Binder variants against an HTH hxlR-type protein

The target was a bacterial HTH hxlR-type domain-containing protein.

Target sequence: MYRWNGRDYKCPIEVTIDVIGGKWRSLIIWHLNKEVLRFSEIQRIVPGISKKVLSEHLRDLERNGFIERRVYPEVPPRVEYMITEKGRGLGEVLDTMEKWGRDLLETEGEKVDEEI

Starting binder: SEAEEKYMFKLLYENSDLIFDDEQAQIFMDLVEKNIKKYQAMSDKEAKEEARKVFRKEIKKREKEEEKKNQ

Backbone model:
Amino acid sequence: MYRWNGRDYKCPIEVTIDVIGGKWRSLIIWHLNKEVLRFSEIQRIVPGISKKVLSEHLRDLERNGFIERRVYPEVPPRVEYMITEKGRGLGEVLDTMEKWGRDLLETEGEKVDEEI
Amino acid sequence: SEAEEKYMFKLLYENSDLIFDDEQAQIFMDLVEKNIKKYQAMSDKEAKEEARKVFRKEIKKREKEEEKKNQ
């Protein structure tokens, strides 16, 4: 048995589920694995998330070393988020989840022309 | 001036753990600019801590104002 981030884990998949979290955190990690984003850009691509909840997720991900926040000293100042080397280890997991989800949607879903 | 701008960026960098978006970064810079002579008269440690305190107070104030609008 292992202890990580104040919790006990017997089956390793449990920690993976906790790190990926729910719908919003999964989308945050998946998009940051592909590109560097600003807070407002993340909020736009994760529909329905409040600024407070988004900052809580980003703070948690940063605290555990999965993402990095950079504040650039320029005029006007700029804040960016990016995935870390540690966080990239989730890349294949998230890509596999996306592939499975895409196959489900293409088979059973209804395509629409709205942006997320 | 350039010297003041460089000083302000140093404080921004030192307190970057509190700053999550571009708006907060701009608020921090505006607060430092307003208080720059006060901070320059302090030690570096004192200026960092005071700038941090002022910023947290302003953010909390703005959060309360946003909650009122949503009620």
């Amino acid at each position: 048995m292992y202890r990580w981030n104040g919790r006990d884990y017997k089956c390793p998949i449990e920690v993976t589920i906790d790190v990926i979290g729910g719908k919003w955190r999964s989308l945050i990690i998946w998009h940051l694995n592909k590109e560097v984003l600003r807070f407002s850009e993340i909020q736009r691509i994760v529909p329905g998330i409040s600024k407070k909840v988004l900052s809580e997720h980003l703070r948690d991900l940063e605290r555990n070393g999965f993402i990095e926040r950079r504040v650039y000293p320029e005029v006007p100042p700029r804040v960016e988020y990016m995935i870390t080397e540690k966080g990239r280890g989730l890349g294949e997991v998230l890509d596999t989840m996306e592939k499975w989800g895409r196959d489900l949607l293409e088979t059973e879903g209804e395509k629409v022309d709205e942006e997320i | 001036s350039e010297a003041e701008e460089k000083y302000m960026f140093k404080l921004l960098y030192e307190n970057s753990d509190l700053i999550f978006d571009d708006e907060q970064a701009q608020i921090f810079m505006d607060l430092v600019e307003k208080n720059i002579k006060k901070y320059q008269a302090m030690s570096d440690k004192e200026a960092k801590e005071e700038a941090r305190k002022v910023f947290r107070k302003e953010i909390k104030k703005r959060e309360k104002e946003e909650e009122k609008k949503n009620q």

All structures and binding changes here came from computer predictions of each variant's interface, not from measurements.

Mutant 1. D21S changed a binder loop aspartate that lay against target F39 and formed a salt bridge with target K51. The predicted interface was far better than that of the starting design, and this mutant became the incumbent. Serine kept the F39 contact without the salt bridge, and binder L12 now reached target P73. A small, uncharged polar group may sit more easily beside the aromatic ring than a carboxylate, which is costly to strip of water.

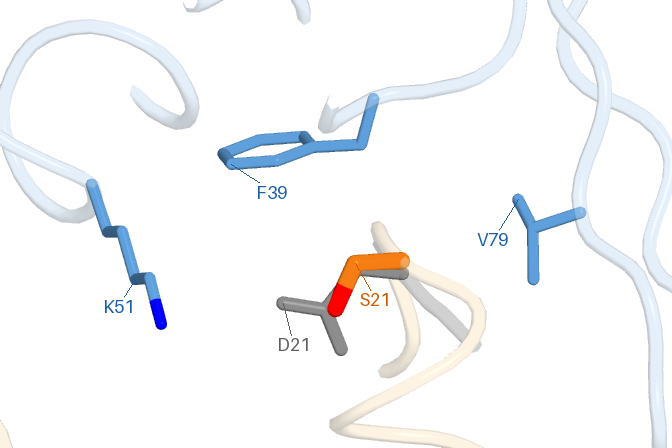
D21S beside target F39, K51 and V79, with the old side chain gray, the new one orange and target residues blue. These views use one predicted model apiece and draw its polar contacts as dashes; the text counts only contacts that most of the models share.

Mutant 2. E5Q removed a charge from the binder's first helix, where the glutamate rested on target V75. The substitution left predicted binding about where it was and was not kept. Glutamine only grazed V75, suggesting that this contact contributed little.

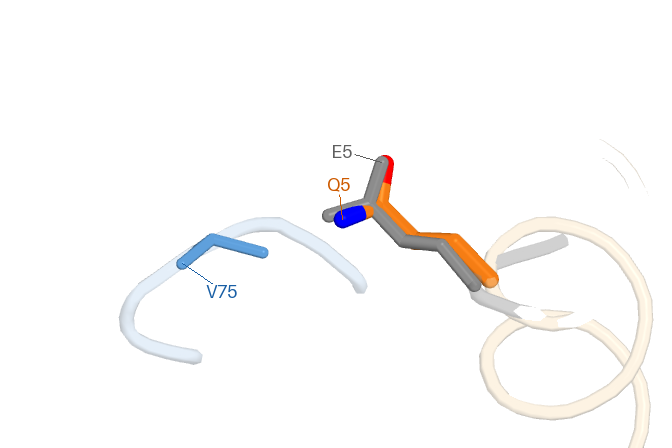
E5Q beside target V75.

Mutant 3. E5Q, M8Q and F20E were made together. Binder E5 touched target V75, M8 had no stable contact, and loop residue F20 lay against target F39, S55, R59 and R69, with a backbone hydrogen bond to Y81. Versus the incumbent, the mutant was predicted to bind better, and all three substitutions were carried forward. E20 retained the backbone bond, hydrogen-bonded to S55 and formed a salt bridge with R59, while Q5 still met V75 and Q8 made no lasting contact. Binder M29 also reached target P77, and binder E66 paired with target K51. The polar contacts of E20 could explain the gain, but its effect was not isolated.

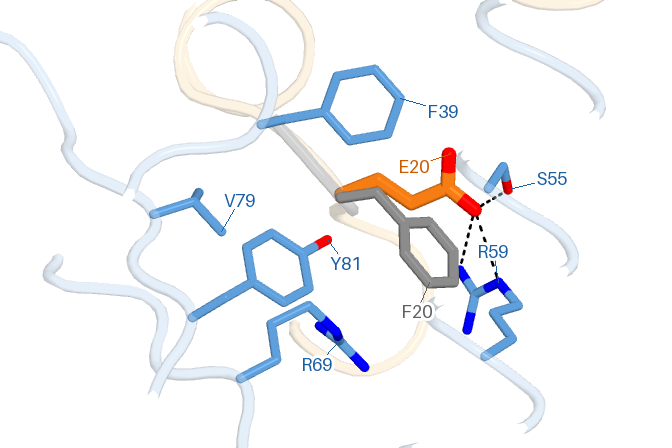
F20E among target F39, S55, R59, R69, V79 and Y81.

Mutant 4. Y13L replaced a first-helix tyrosine that only brushed target P73. The modelled interface was better than the incumbent's, so this mutant took its place. Leucine settled against P73, probably because its branched hydrocarbon side chain fitted the proline ring more closely.

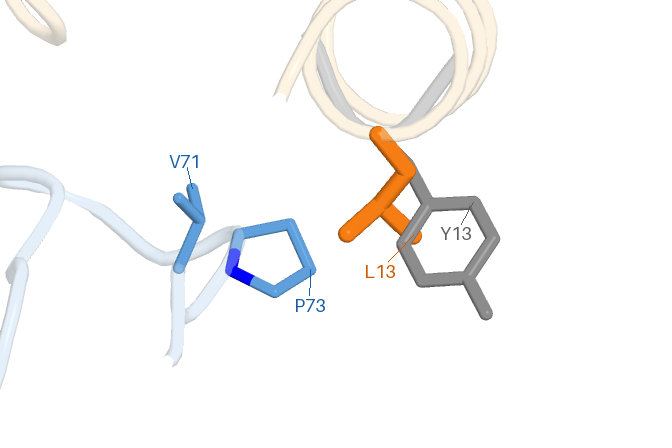
Y13L beside target V71 and P73.

Mutant 5. S21V put a branched, nonpolar residue in place of the loop serine touching target F39. It greatly impaired predicted binding and was dropped. Valine still met F39, and binder D22 gained contact with target R78, so the contacts did not explain the loss. The missing hydroxyl may have mattered.

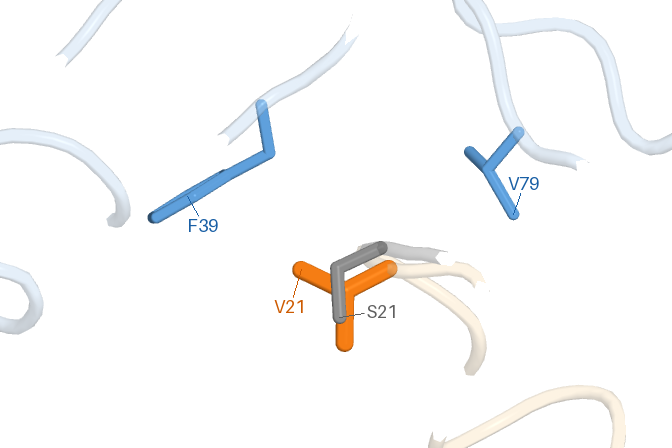
S21V beside target F39 and V79.

Mutant 6. E20R reversed the charge of the loop residue bonded to target S55, R59 and Y81. It was predicted to bind about as well as the incumbent, which stayed. Arginine kept the backbone bond to Y81, lay against the like-charged target R59 and R69, and formed a salt bridge with target E62. Attraction and repulsion may have balanced, or the backbone bond may have mattered more than charge.

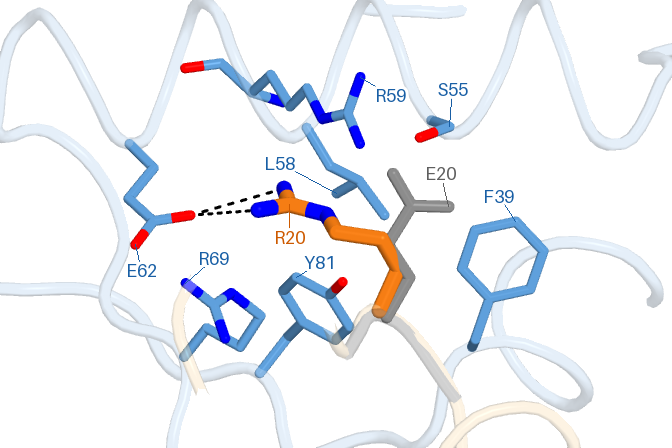
E20R among target F39, S55, L58, R59, E62, R69 and Y81.

Mutant 7. A3K added a charge early in the first helix, where alanine had no lasting target contact. The computed interface was about equal to the incumbent's, and alanine was retained. Lysine found no partner either, which probably explained the indifference.

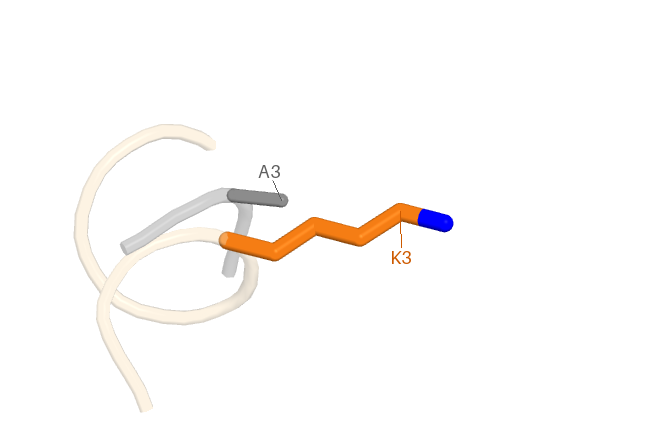
A3K, with no target residue near enough to draw.

Mutant 8. S21T added a methyl group to the serine beside target F39. It hardly moved predicted binding and was not adopted. Threonine preserved the F39 contact. Because it resembles valine in shape but carries a hydroxyl, the result pointed to uncharged polarity as the useful property here.

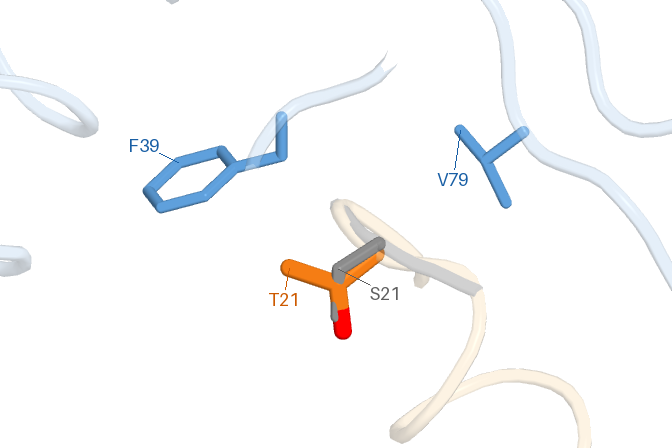
S21T beside target F39 and V79.

Mutant 9. I19L altered a loop residue that touched target V71 and made a backbone hydrogen bond to target R69. Versus the incumbent, it was expected to bind about equally well, and isoleucine stayed. Leucine maintained both interactions, although binder D17 lost a backbone bond to target R59. Either medium-sized aliphatic side chain apparently suited V71.

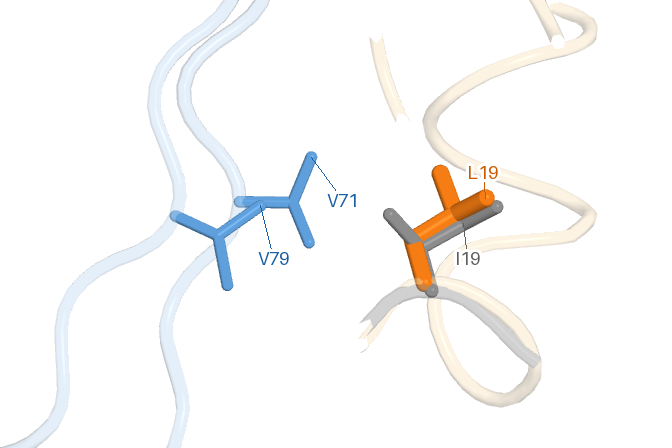
I19L beside target V71 and V79.

Mutant 10. S16D, I19Q and D22Y spanned the binder loop and its flanks. S16 and I19 each touched target V71 and made a backbone hydrogen bond to target R69, while D22 paired with target R38 and hydrogen-bonded to the backbone of target V79. The predicted interface was far worse than the incumbent's, and the set was discarded. The binder could not be placed reliably, leaving its contacts unknown. Added polarity near V71 or loss of the D22 carboxylate could have been responsible.

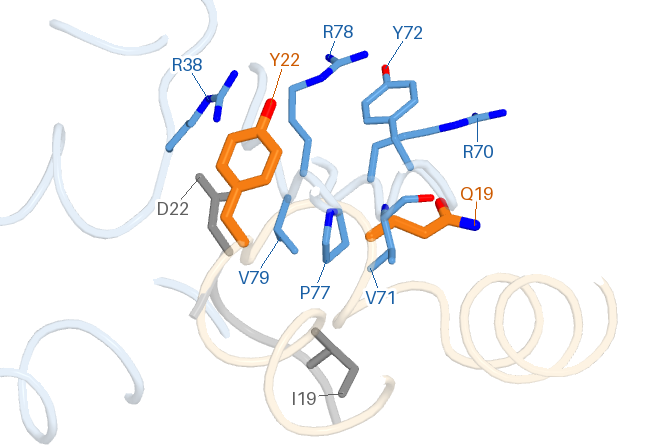
I19Q and D22Y laid onto the earlier design's pose, near target R38, V71, R78 and V79.

Mutant 11. Y7L replaced a first-helix tyrosine with no consistent target contact. Predicted binding scarcely changed, and the incumbent stood. Leucine likewise stayed out of the interface, so the ring seemed dispensable.

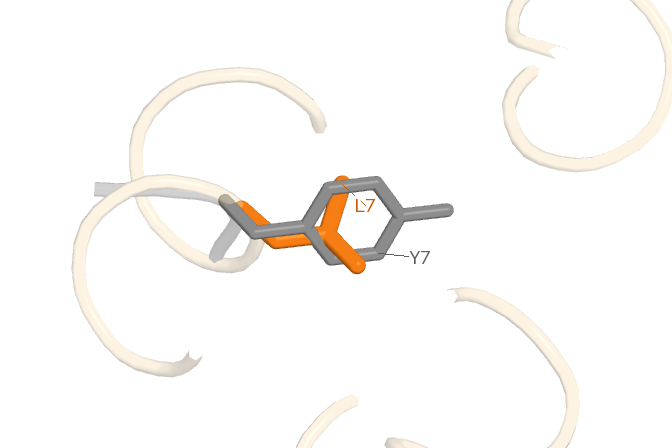
Y7L, with no target residue near enough to draw.

Mutant 12. L13F, D17K and E23P were combined. Binder L13 rested on target P73, D17 made a backbone hydrogen bond to target R59, and E23 grazed target K51. Compared with the incumbent, the mutant was predicted to bind far worse and was rejected. Its modelled position was too uncertain to assign contacts. Proline may have distorted the start of the second helix, lysine may have been repelled by target arginines, or phenylalanine may have fitted P73 poorly.

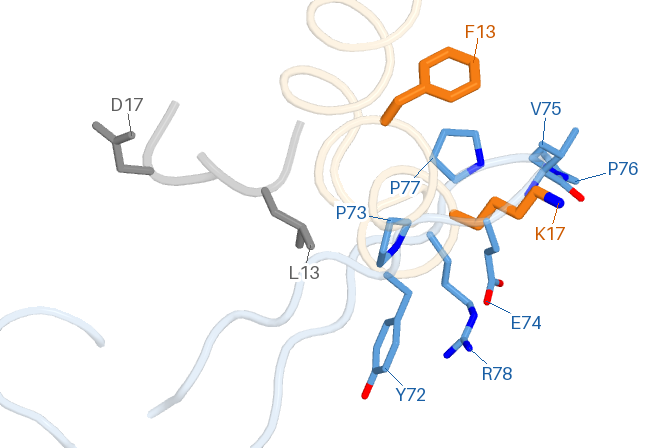
D17K and L13F laid onto the earlier design's pose, with target residues Y72 through R78.

Mutant 13. I19W, E20R and E23S came together. Binder I19 engaged target R69 and V71, E20 bonded to target S55, R59 and Y81, and E23 lightly touched target K51. The computed interface fell far below that of the incumbent, which remained. Tryptophan lay against target V71 and V79 but lacked the backbone bond to R69. R20 paired with target E62 close to R59 and R69, and S23 had no stable contact. Binder L13 gained contact with V71 as S16 lost it. Since E20R alone was tolerated, the bulky tryptophan was a plausible but unproven cause.

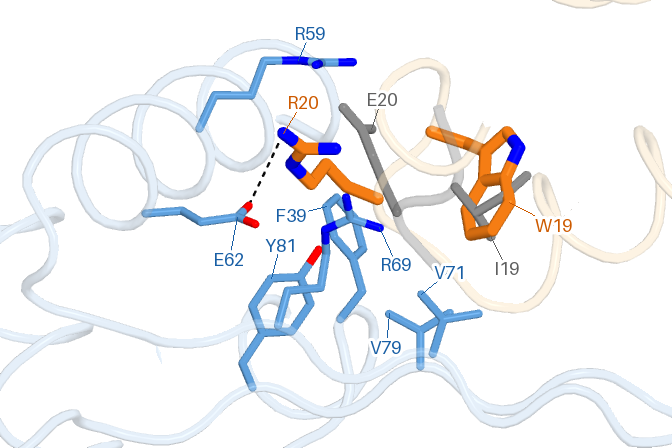
E20R and I19W among target F39, R59, E62, R69, V71, V79 and Y81.

Mutant 14. L12Y enlarged a first-helix leucine seated on target V71 and P73. It impaired predicted binding and was set aside. Tyrosine kept those contacts and added target Y72, including a hydrogen bond to its backbone, but binder I19 lost contact with V71. The ring may have gained its interactions at the expense of neighboring packing.

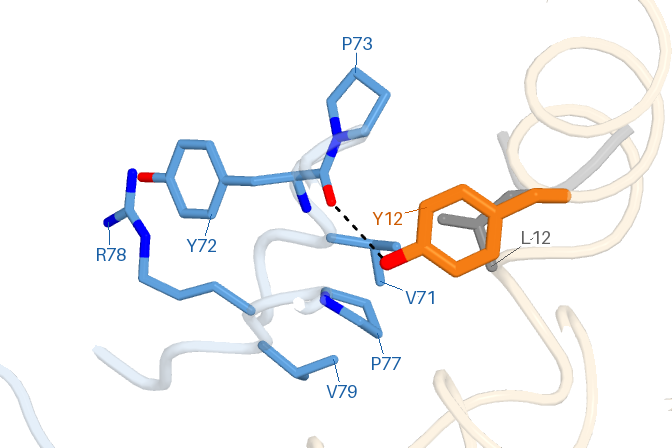
L12Y beside target V71, Y72, P73, P77, R78 and V79.

Mutant 15. L13K, S21D and A25S changed residues that touched target P73, F39 and P77, respectively. Versus the incumbent, predicted binding was far weaker, and none was kept. Lysine lost P73, aspartate held F39 and restored the salt bridge to target K51, and serine stayed on P77. Undoing the favorable D21S probably contributed, as may the lost packing at position 13, but the effects were not separated.

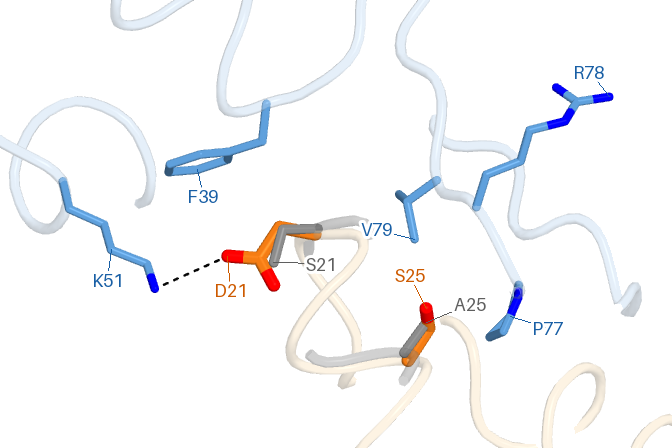
S21D and A25S near target F39, K51, P77, R78 and V79.

Mutant 16. E23Y replaced a second-helix glutamate that just reached target K51. The predicted interface roughly matched the incumbent's, and glutamate was retained. Tyrosine made no persistent contact, again suggesting that an acidic partner for K51 offered little.

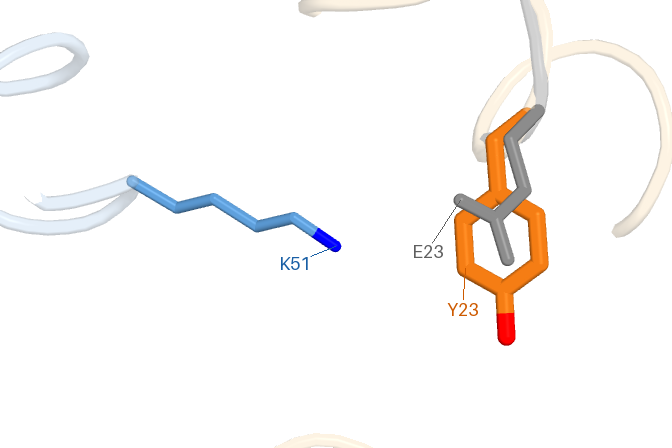
E23Y near target K51.

Mutant 17. V32G removed a second-helix side chain with no stable target contact. It left expected binding essentially unchanged and was not carried forward. Glycine also stayed clear of the target, and its tendency to loosen helices apparently did not affect the modelled interface.

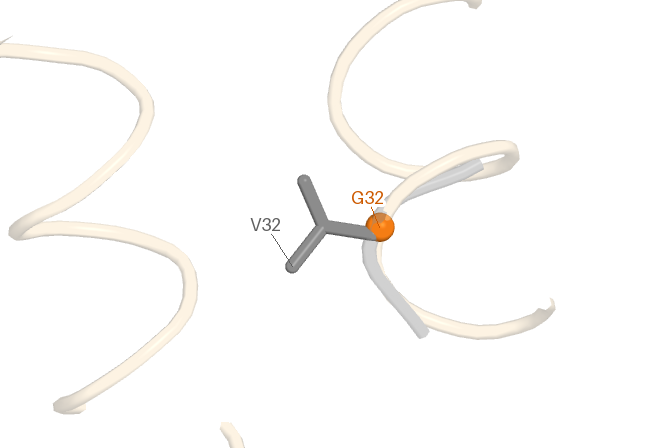
V32G, with no target residue near enough to draw.

Mutant 18. D17S changed the first-helix aspartate that made a backbone hydrogen bond to target R59. It was predicted to bind about as well as the incumbent, which was retained. Serine lost that bond and only skimmed target R69, suggesting that the bond was dispensable.

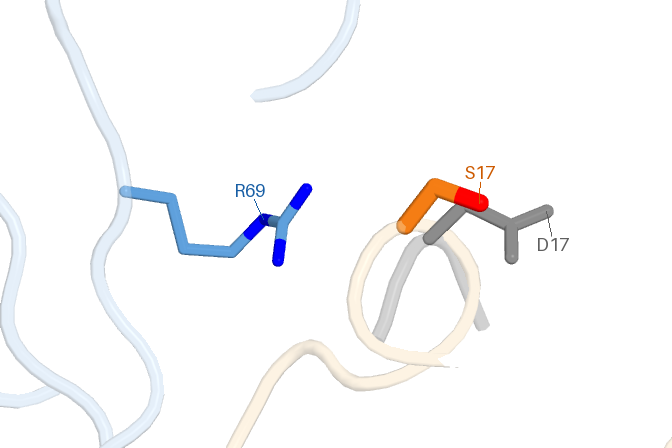
D17S near target R69.

The best design overall was mutant 4, which carried E5Q, M8Q, Y13L, F20E and D21S. Its interface was confidently modelled, and it was predicted to bind far better than the start.

Final binder: SEAEQKYQFKLLLENSDLIESDEQAQIFMDLVEKNIKKYQAMSDKEAKEEARKVFRKEIKKREKEEEKKNQ

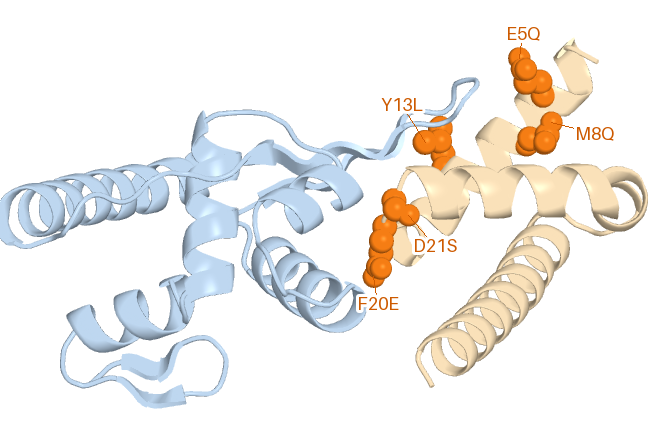
The final complex, with the target pale blue, the binder pale orange and side chains that differ from the start as orange spheres.

The predictions favored a binder that covered the target's V71 to P77 stretch with mostly nonpolar side chains. Binder F9, L12, L13 and I19 gathered around target V71 to V75, while binder A25, Q26 and M29 met target P77. Medium-sized aliphatic residues did well: leucine outperformed tyrosine at positions 12 and 13, and either isoleucine or leucine served at 19.

Around the binder loop, the clearest predicted preference was for serine or threonine at position 21, beside target F39. Position 20 accepted glutamate or arginine, both preserving the backbone bond to target Y81. The favored design also kept backbone bonds from binder S16 and I19 to target R69, and the binder D22 carboxylate against target R38 and V79, although their separate contributions were untested. Positions 3, 5, 7, 17, 23 and 32 tolerated the single substitutions tried. The predictions argued against aspartate or valine at 21, tyrosine at 12 or 13 and, less certainly, tryptophan at 19 or several simultaneous changes around the loop.